The target was the CinA C-terminal domain-containing protein from Corynebacterium.

Target sequence: MTFTESDLVALLTERRETVALCESLTAGLASATIASVPGASAVLRGGLITYATEVKSHFLDKPVSEIERVGVVSGETAVDMARAAAAETGADWGLGLTGVAGPDKQEGKEPGTVFLGIYSAGRIAQSFCLRDLGTERNQIRKATVGVAIAQLGAIIKKFPTSGEQISSKER

Starting minibinder: DPNSTLSYDELRALARQLAASEDVEFDDEEVEEISTESGVPAIVDEERNIMAVAKGNVVWFFSADDGEFELMKEIYLDLAD

A model of the two together, with the target as the first chain:
């Protein structure tokens, strides 16, 4: 993987866009990785750590029973998490991360089962299933962060910038 | 391996699993086999607006309303390419 957190901060800075995260299994590691880049404060709006299902219920504004019905580890939940991050912070992009770090299964799903959600109002609300993240708990968590950053960058590049559009109108 | 892919049979199996978990109707016999420009296998059901393709660490499994399906299909095939 060649796209890094430094590349993401540069991309968002050039576009005058922001990102927020809602993290479960990575528990802030993705946010911290982005924050490690000088200049991140211009683009990183903040994040949520929704580790417990009832904390997801609070921020996603969904009953625990509904989250459990669709799966705490699922594409739908990952997109809901991304949407919540964007809504709570006013960020242009939301990134949701939910999955099984292990060593125990969760919802019958194996360690390394991870969904990434990407949300931006008027542009995208999609989930992605990740694979080949490794077998050890922290390997899975770290690999998730790397893949999520690269995938977010690739997706952002497929859409015109909101900052570019705003700049044109303000001339 | 950032260039690893899934065969058509592996994609069908994975799509069936993901569709079941998302309560999406999946009919393996209605699926068309296609590829990206560089030859990465993908599967599509145009009538149900479902697709799947994989490269490296990412699986793009996608079910969408009619208006968004063609745009997202184009994006995902390009990303997997």
């Amino acid at each position: 993987m060649t796209f890094t957190e430094s590349d993401l901060v540069a991309l968002l800075t050039e576009r005058r866009e922001t990102v927020a995260l809602c993290e479960s299994l990575t528990a802030g590691l993705a946010s911290a990785t982005i924050a490690s880049v000088p200049g991140a404060s211009a683009v990183l709006r903040g994040g949520l750590i929704t580790y417990a299902t009832e904390v997801k219920s609070h921020f996603l504004d969904k009953p625990v029973s509904e989250i459990e019905r669709v799966g705490v580890v699922s594409g739908e939940t990952a997109v809901d998490m991304a949407r919540a991050a964007a809504a709570e912070t006013g960020a242009d992009w939301g990134l949701g991360l939910t999955g099984v770090a292990g060593p125990d299964k969760q919802e019958g799903k194996e360690p390394g089962t991870v969904f990434l959600g990407i949300y931006s109002a008027g542009r995208i609300a999609q989930s992605f299933c990740l694979r080949d993240l490794g077998t050890e708990r922290n390997q899975i968590r770290k690999a998730t962060v790397g893949v999520a950053i690269a995938q977010l960058g690739a997706i952002i590049k497929k859409f015109p910038t909101s900052g570019e559009q705003i700049s044109s109108k303000e001339r | 391996d950032p260039n690893s892919t899934l065969s058509y049979d592996e994609l069908r199996a994975l799509a069936r699993q993901l569709a079941a978990s998302e309560d999406v109707e999946f009919d393996d016999e209605e699926v068309e086999e296609i590829s990206t420009e560089s030859g990465v296998p993908a599967i599509v059901d145009e009538e149900r607006n479902i697709m799947a393709v994989a490269k490296g660490n990412v699986v793009w499994f996608f079910s969408a309303d009619d208006g968004e399906f063609e745009l997202m299909k184009e994006i995902y095939l390009d990303l997997a390419d």

All structures and outcomes here came from computational prediction, not from laboratory measurement.

## Step 1: Leu6 and Leu79

Binder leucines 6 and 79 were both changed to phenylalanine. Leu6, in a loop, had rested on target Arg131, and Leu79, in helix 2, on target Ala154 and Lys158. Following these substitutions, predicted binding was reduced, and the starting design remained the reference, the best design so far.

The pose shifted: Phe79 lay against target Ala150 and Ala154, Phe6 only grazed target Asp132, and binder Gly56 and Asn57 lost their hydrogen bonds to Arg131. The larger rings may have displaced the binder.

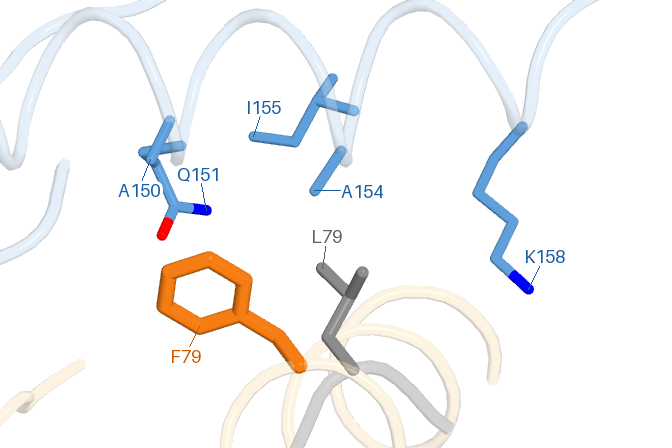
Leucine 79 to phenylalanine, with the old side chain gray, the new one orange, and target residues including Ala150, Ala154 and Lys158 blue. These views use one predicted model apiece and draw its polar contacts as dashes; some don't hold up in repeat predictions, and the text doesn't count them.

## Step 2: Val58 and Asp78

Binder valine 58 went to alanine and aspartate 78 to asparagine. Val58, in strand 4, had contacted target Phe128 and Gln151, while Asp78, in helix 2, had formed a salt bridge with target Lys158. Computationally, the variant bound far less favorably than the reference.

No reliable pose emerged. Lost nonpolar packing, lost charge or both could have been responsible.

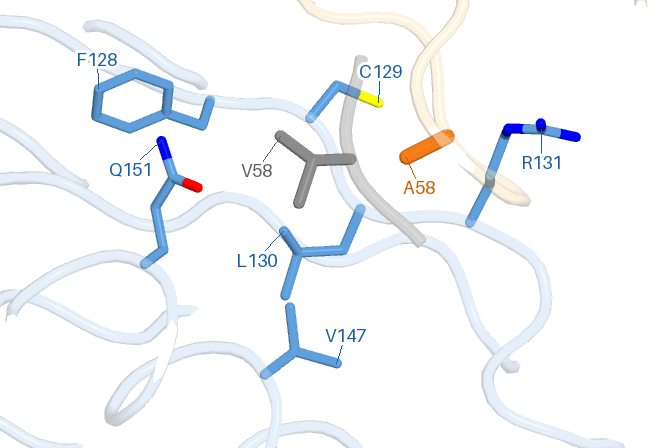
Valine 58 to alanine, overlaid on the reference pose near target Phe128 and Gln151.

## Step 3: Leu6, Leu18 and Leu79

The binder substitutions were leucine 6 to isoleucine, leucine 18 to alanine in helix 1, and leucine 79 to valine. On the target, Leu6 had touched Arg131, Leu18 Phe115, and Leu79 Ala154 and Lys158. The reference was predicted to remain the better binder.

Ile6 hardly reached Arg131, Ala18 had no stable partner, and Val79 kept only Lys158. The replacements probably lacked leucine's reach.

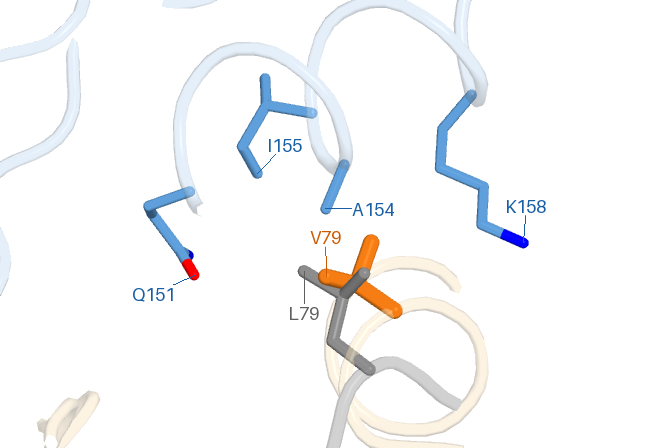
Leucine 79 to valine beside target Ala154 and Lys158.

## Step 4: Asp23, Phe62 and Tyr76

Binder aspartate 23 went to alanine, phenylalanine 62 to methionine and tyrosine 76 to valine. Loop residue Asp23 had brushed target Arg69, and Phe62 in strand 4 had lain against target Gln126. Tyr76 in helix 2 had hydrogen-bonded to Gln126 and touched target Phe128. Swapped into the reference, the substitutions left predicted binding about the same and were not kept.

Met62 still met Gln126, while Ala23 and Val76 made no lasting contact. A new hydrogen bond from binder Glu22 to the target Gly75 backbone may have offset the loss.

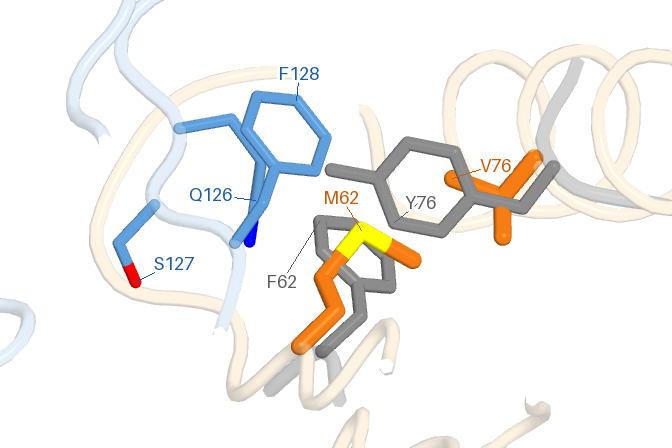
Tyrosine 76 to valine and phenylalanine 62 to methionine near target Gln126 and Phe128.

## Step 5: Leu6 and Gly56

Binder leucine 6 was changed to valine and glycine 56 to tyrosine. Both loop residues had contacted target Arg131, Gly56 through a backbone hydrogen bond. Following the substitutions, modelled binding was greatly reduced.

The binder could not be placed with confidence. Glycine allows backbone angles unfavorable to other residues, so tyrosine may have strained the loop, though its effect was not isolated.

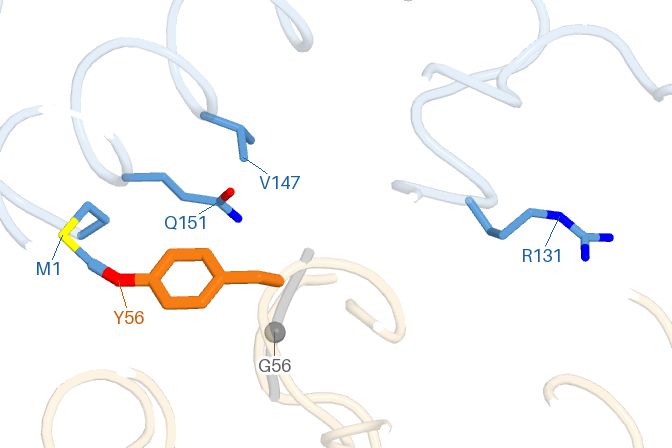
Glycine 56 to tyrosine near target Arg131, Val147 and Gln151.

## Step 6: Leu18 and Val58

Binder leucine 18 went to methionine and valine 58 to histidine. The first had touched target Phe115, the second target Phe128 and Gln151. In the computation, this binder compared very unfavorably with the reference.

The pose was again uncertain. Together with step 2, this suggested that position 58 preferred a nonpolar, strand-favoring residue, although both variants carried another substitution.

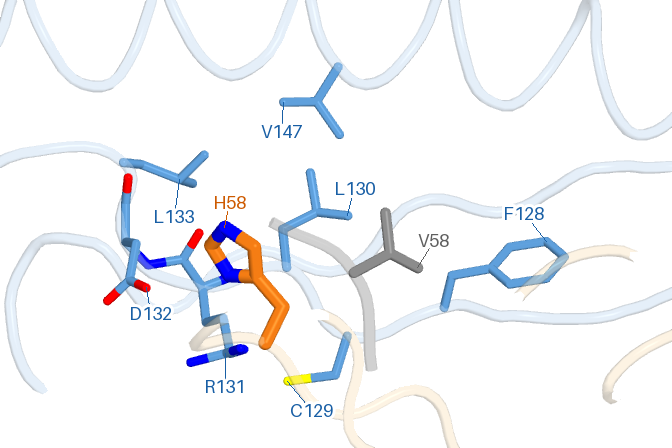
Valine 58 to histidine, overlaid on the reference pose near target Phe128, Leu130 and Val147.

## Step 7: Asn57, Trp60 and Phe62

Binder asparagine 57 went to proline, tryptophan 60 to phenylalanine and phenylalanine 62 to histidine. Loop residue Asn57 had hydrogen-bonded to the target backbone at Arg131 and Asp132 and touched Val147. In strand 4, Trp60 had contacted target Phe128 and Gln151, and Phe62 target Gln126. The variant was predicted to outperform the reference and replaced it.

Pro57 retained the backbone bond with Arg131 and the Val147 contact. Phe60 kept both of tryptophan's partners, and His62 only skimmed Gln126. The contacts did not explain the gain, though proline may have stiffened the entry to the strand.

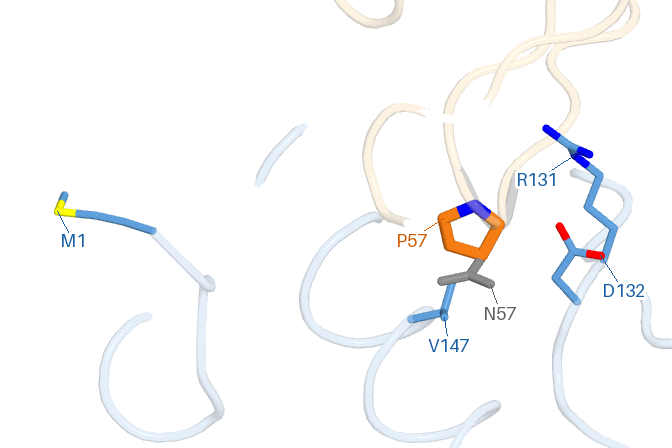
Asparagine 57 to proline beside target Arg131, Asp132 and Val147.

## Step 8: Asp1 and Asp78

Binder aspartate 1 was changed to asparagine and aspartate 78 to glutamate. Terminal Asp1 had lacked a stable partner, while Asp78 had paired with target Lys158. Placed in the reference, the substitutions boosted predicted binding, and both were carried forward.

Asn1 stayed free and Glu78 kept the salt bridge. Binder Glu22 gained contacts with target Ser74, Gly75 and Phe115, while binder Phe60 left target Gln151 and Tyr76 lost its bond to target Gln126. The longer glutamate may have let the binder settle differently while still reaching the lysine.

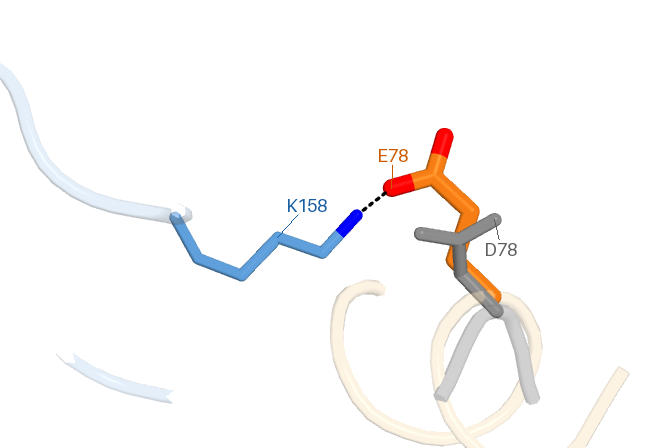
Aspartate 78 to glutamate beside target Lys158.

## Step 9: Asn49 and Glu68

Binder asparagine 49 went to lysine and glutamate 68 to leucine. Asn49 in strand 3 had made no persistent contact. Glu68 in helix 2 had lain against target Ile124 and Ala125, hydrogen-bonding to the latter's backbone. After these substitutions, expected binding fell sharply.

Lys49 found no partner, Leu68 scarcely met target Gln126, and binder Glu22 lost its recent contacts. In this pose, leucine apparently offered little in exchange for glutamate's hydrogen bond, though the added positive charge could also have mattered.

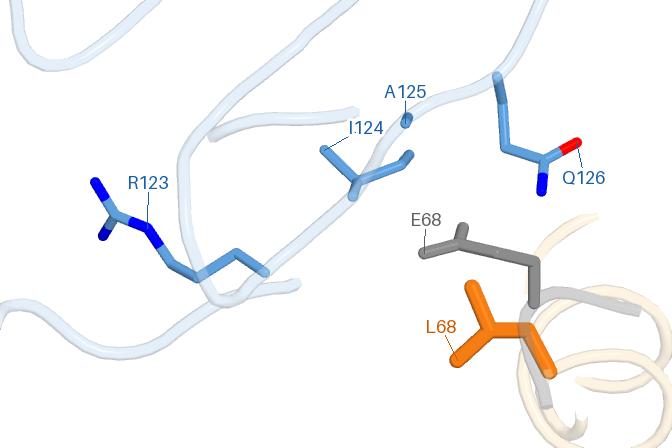
Glutamate 68 to leucine near target Ile124, Ala125 and Gln126.

## Step 10: Ala54, Ser63 and Tyr76

Binder alanine 54 went to glycine, serine 63 to alanine and tyrosine 76 to leucine. Ala54 in strand 3 had grazed target Arg131, and Ser63 in strand 4 had hydrogen-bonded to target Gln126. Tyr76 had touched target Phe128 and hydrogen-bonded to Gln151. Computationally, the variant bound much less well than the reference.

Gly54 lost contact, Ala63 merely brushed Gln126, and Leu76 kept only Phe128. Binder Phe60 gained a backbone bond with target Cys129. Removing two hydrogen-bonding hydroxyls and loosening a strand with glycine plausibly outweighed that gain.

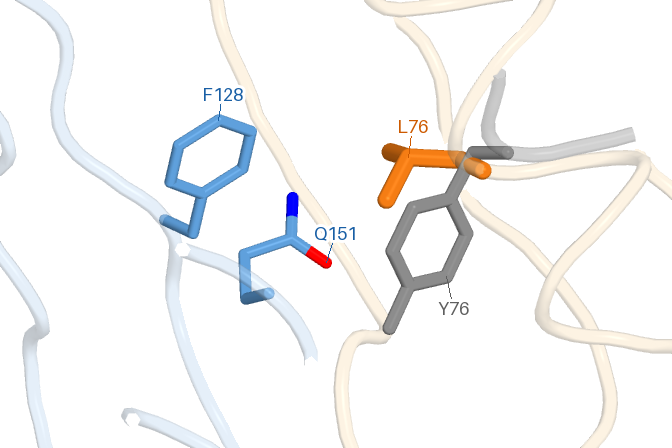
Tyrosine 76 to leucine near target Phe128 and Gln151, with the old binder overlaid on the new pose.

## Step 11: Gln17 and Glu68

Binder glutamine 17 was changed to glutamate and glutamate 68 to leucine. Gln17 in helix 1 had no regular partner, while Glu68 had contacted target Ile124 and Ala125. With both substitutions, the variant was predicted to surpass the reference and took its place.

The pose shifted. Glu17 formed a salt bridge with target Arg131, which binder Ser4 and Leu6 released, and Leu68 settled against target Ile124 and Gln126. Binder Val58 and Phe60 now made the backbone bonds to target Arg131 and Cys129 originally made by positions 57 and 59. Given step 9, Leu68 seemed to depend on context, perhaps on a pose supported by the new salt bridge.

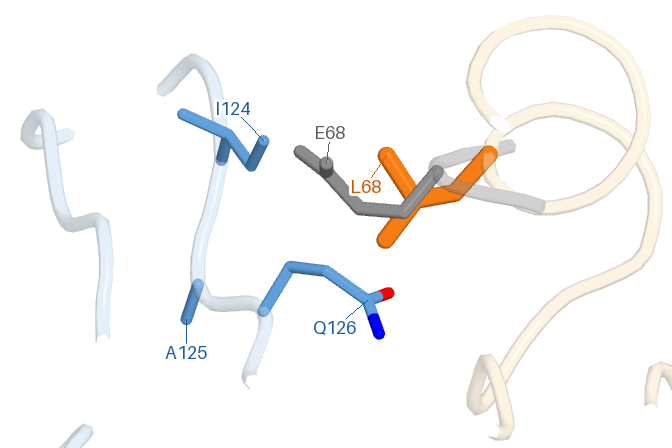
Glutamate 68 to leucine near target Ile124 and Gln126, with the old binder overlaid on the new pose.

## Step 12: Leu14, Phe60 and Glu74

Binder leucine 14 went to methionine, phenylalanine 60 to tyrosine and glutamate 74 to glycine. Leu14 in helix 1 had rested on target Arg131, Phe60 had paired with target Cys129, and Glu74 in helix 2 had formed a salt bridge with target Lys158. Introduced into the reference, these substitutions severely impaired modelled binding.

Met14 and Gly74 lost contact, and Tyr60 instead met target Phe128 and hydrogen-bonded to Gln151. The lost strand pairing and salt bridge probably both contributed.

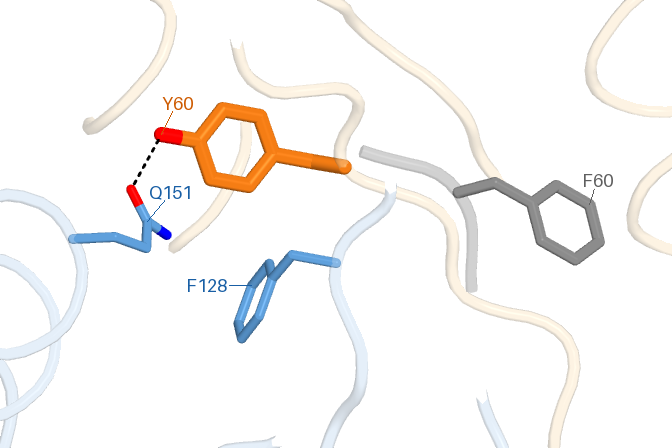
Phenylalanine 60 to tyrosine near target Phe128 and Gln151, with the old binder overlaid on the new pose.

## Step 13: Val59 and Glu78

Binder valine 59 went to alanine and glutamate 78 to arginine. Val59 in strand 4 had sat against target Phe128 and Leu130, and Glu78 had paired with target Lys158. Following the substitutions, predicted binding was much weaker.

Ala59 only grazed target Cys129 and Leu130, and Arg78 put a positive charge beside Lys158. Repulsion likely compounded the poorer packing.

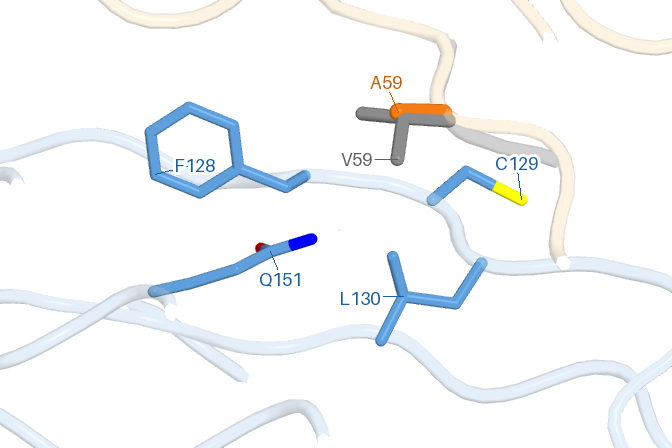
Valine 59 to alanine beside target Phe128, Cys129 and Leu130.

## Step 14: Val59, Leu68 and Ile75

Binder valine 59 went to tryptophan, leucine 68 to glycine and isoleucine 75 to leucine. On the target, Val59 had touched Phe128 and Leu130, and Leu68 Ile124 and Gln126. Ile75 in helix 2 had met target Ala154, Ile155 and Lys158. The variant's computed binding fell far short of the reference's.

Trp59 contacted target Leu130, Val147 and Gln151 but not Phe128. Gly68 lost contact, Leu75 kept isoleucine's partners, and the binder's Glu74 salt bridge disappeared. Excess bulk at 59 and a helix-weakening glycine were plausible causes.

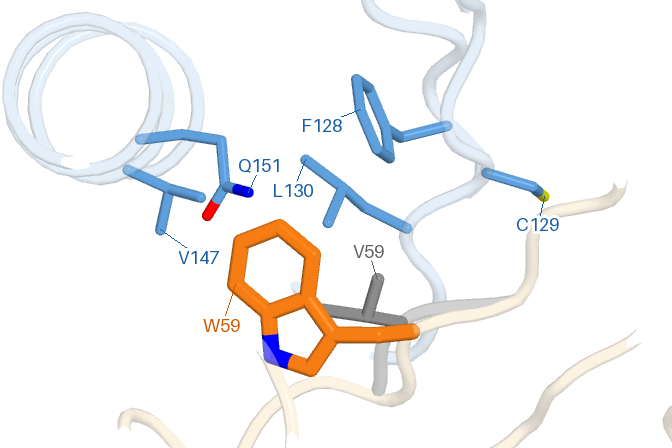
Valine 59 to tryptophan near target Phe128, Leu130, Val147 and Gln151.

## Step 15: Leu18, Phe60 and Glu74

Binder leucine 18 went to methionine, phenylalanine 60 to glutamate and glutamate 74 to aspartate. Leu18 and Phe60 had contacted target Cys129, and Glu74 target Lys158. The reference was predicted to stay the better binder by far.

Met18 touched target Phe128 and Cys129. Glu60 traded the Cys129 pairing for contact with Phe128 and a hydrogen bond to target Gln151, while Asp74 lost the salt bridge. Aspartate may have been too short, and glutamate a poor substitute for a nonpolar ring.

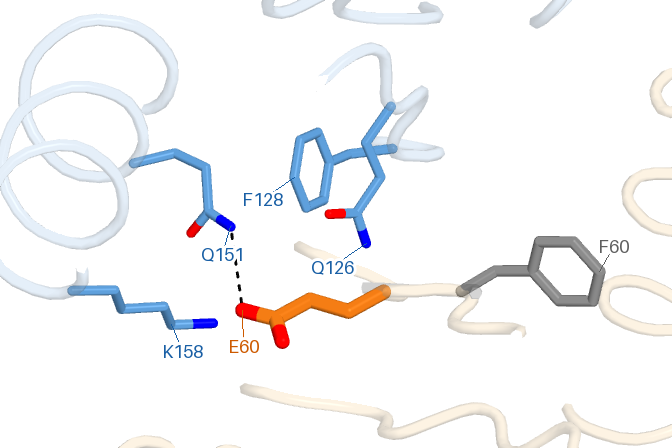
Phenylalanine 60 to glutamate near target Phe128 and Gln151, with the old binder overlaid on the new pose.

## Step 16: Phe60, Phe61 and Leu79

Binder phenylalanine 60 went to leucine, phenylalanine 61 to asparagine and leucine 79 to alanine. On the target, Phe60 had engaged Cys129, its strand neighbor Phe61 had touched Phe128, and Leu79 had met Gln151 and Ala154. Swapped into the reference, the substitutions greatly weakened predicted binding.

Leu60 preserved the Cys129 pairing, and Asn61 still touched Phe128 while bonding to the target Ser127 backbone. Ala79 lost contact, and binder Val59, Leu68 and Met72 each lost some packing. Thinner nonpolar coverage was the likely cost.

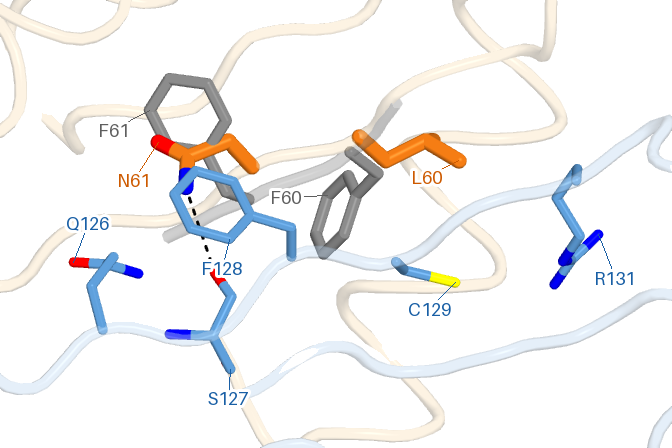
Phenylalanine 60 to leucine and phenylalanine 61 to asparagine near target Ser127, Phe128 and Cys129.

## The final design

The best design came from step 11 and carried the substitutions of steps 7, 8 and 11. Its interface was confidently modelled, and it was predicted to bind far better than the start.

Final sequence: NPNSTLSYDELRALARELAASEDVEFDDEEVEEISTESGVPAIVDEERNIMAVAKGPVVFFHSADDGLFELMKEIYLELAD

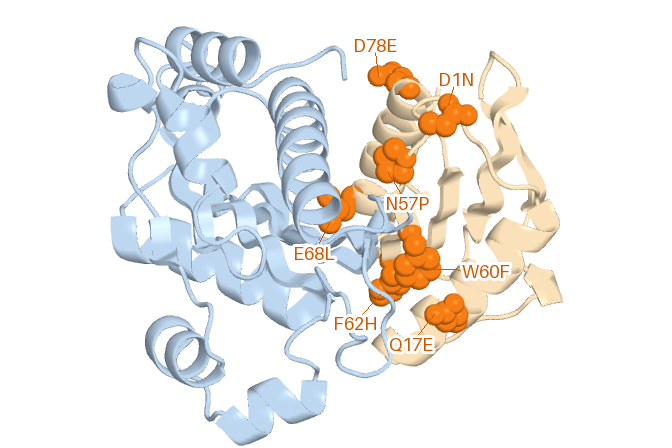
The final complex, with the target pale blue, the binder pale orange and side chains differing from the start as orange spheres.

## What the predictions favored

The predictions favored a binder strand whose backbone paired with target Arg131 and Cys129 through positions 58 and 60. Compact valines suited 58 and 59, and phenylalanines 60 and 61, with Val59 and Phe61 covering target Phe128. In helix 1, Leu14 and acidic Glu17 met target Arg131, Leu18 covered target Cys129, and Glu22 bonded to the target Gly75 backbone.

In helix 2, nonpolar Leu68, Leu71, Met72, Ile75 and Leu79 covered the target surface around Ile124, Ala154, Ile155 and Phe159. Tyr76 hydrogen-bonded to target Gln151, and glutamates at 74 and 78 supplied the charge and reach for target Lys158.

Because substitutions always came in groups, individual preferences remained inferences. The predictions argued against shrinking the leucine at 79, much smaller or larger residues at 58 and 59, polar groups at 60 and 61, glycine within helices or strands, and positive charge beside target Lys158.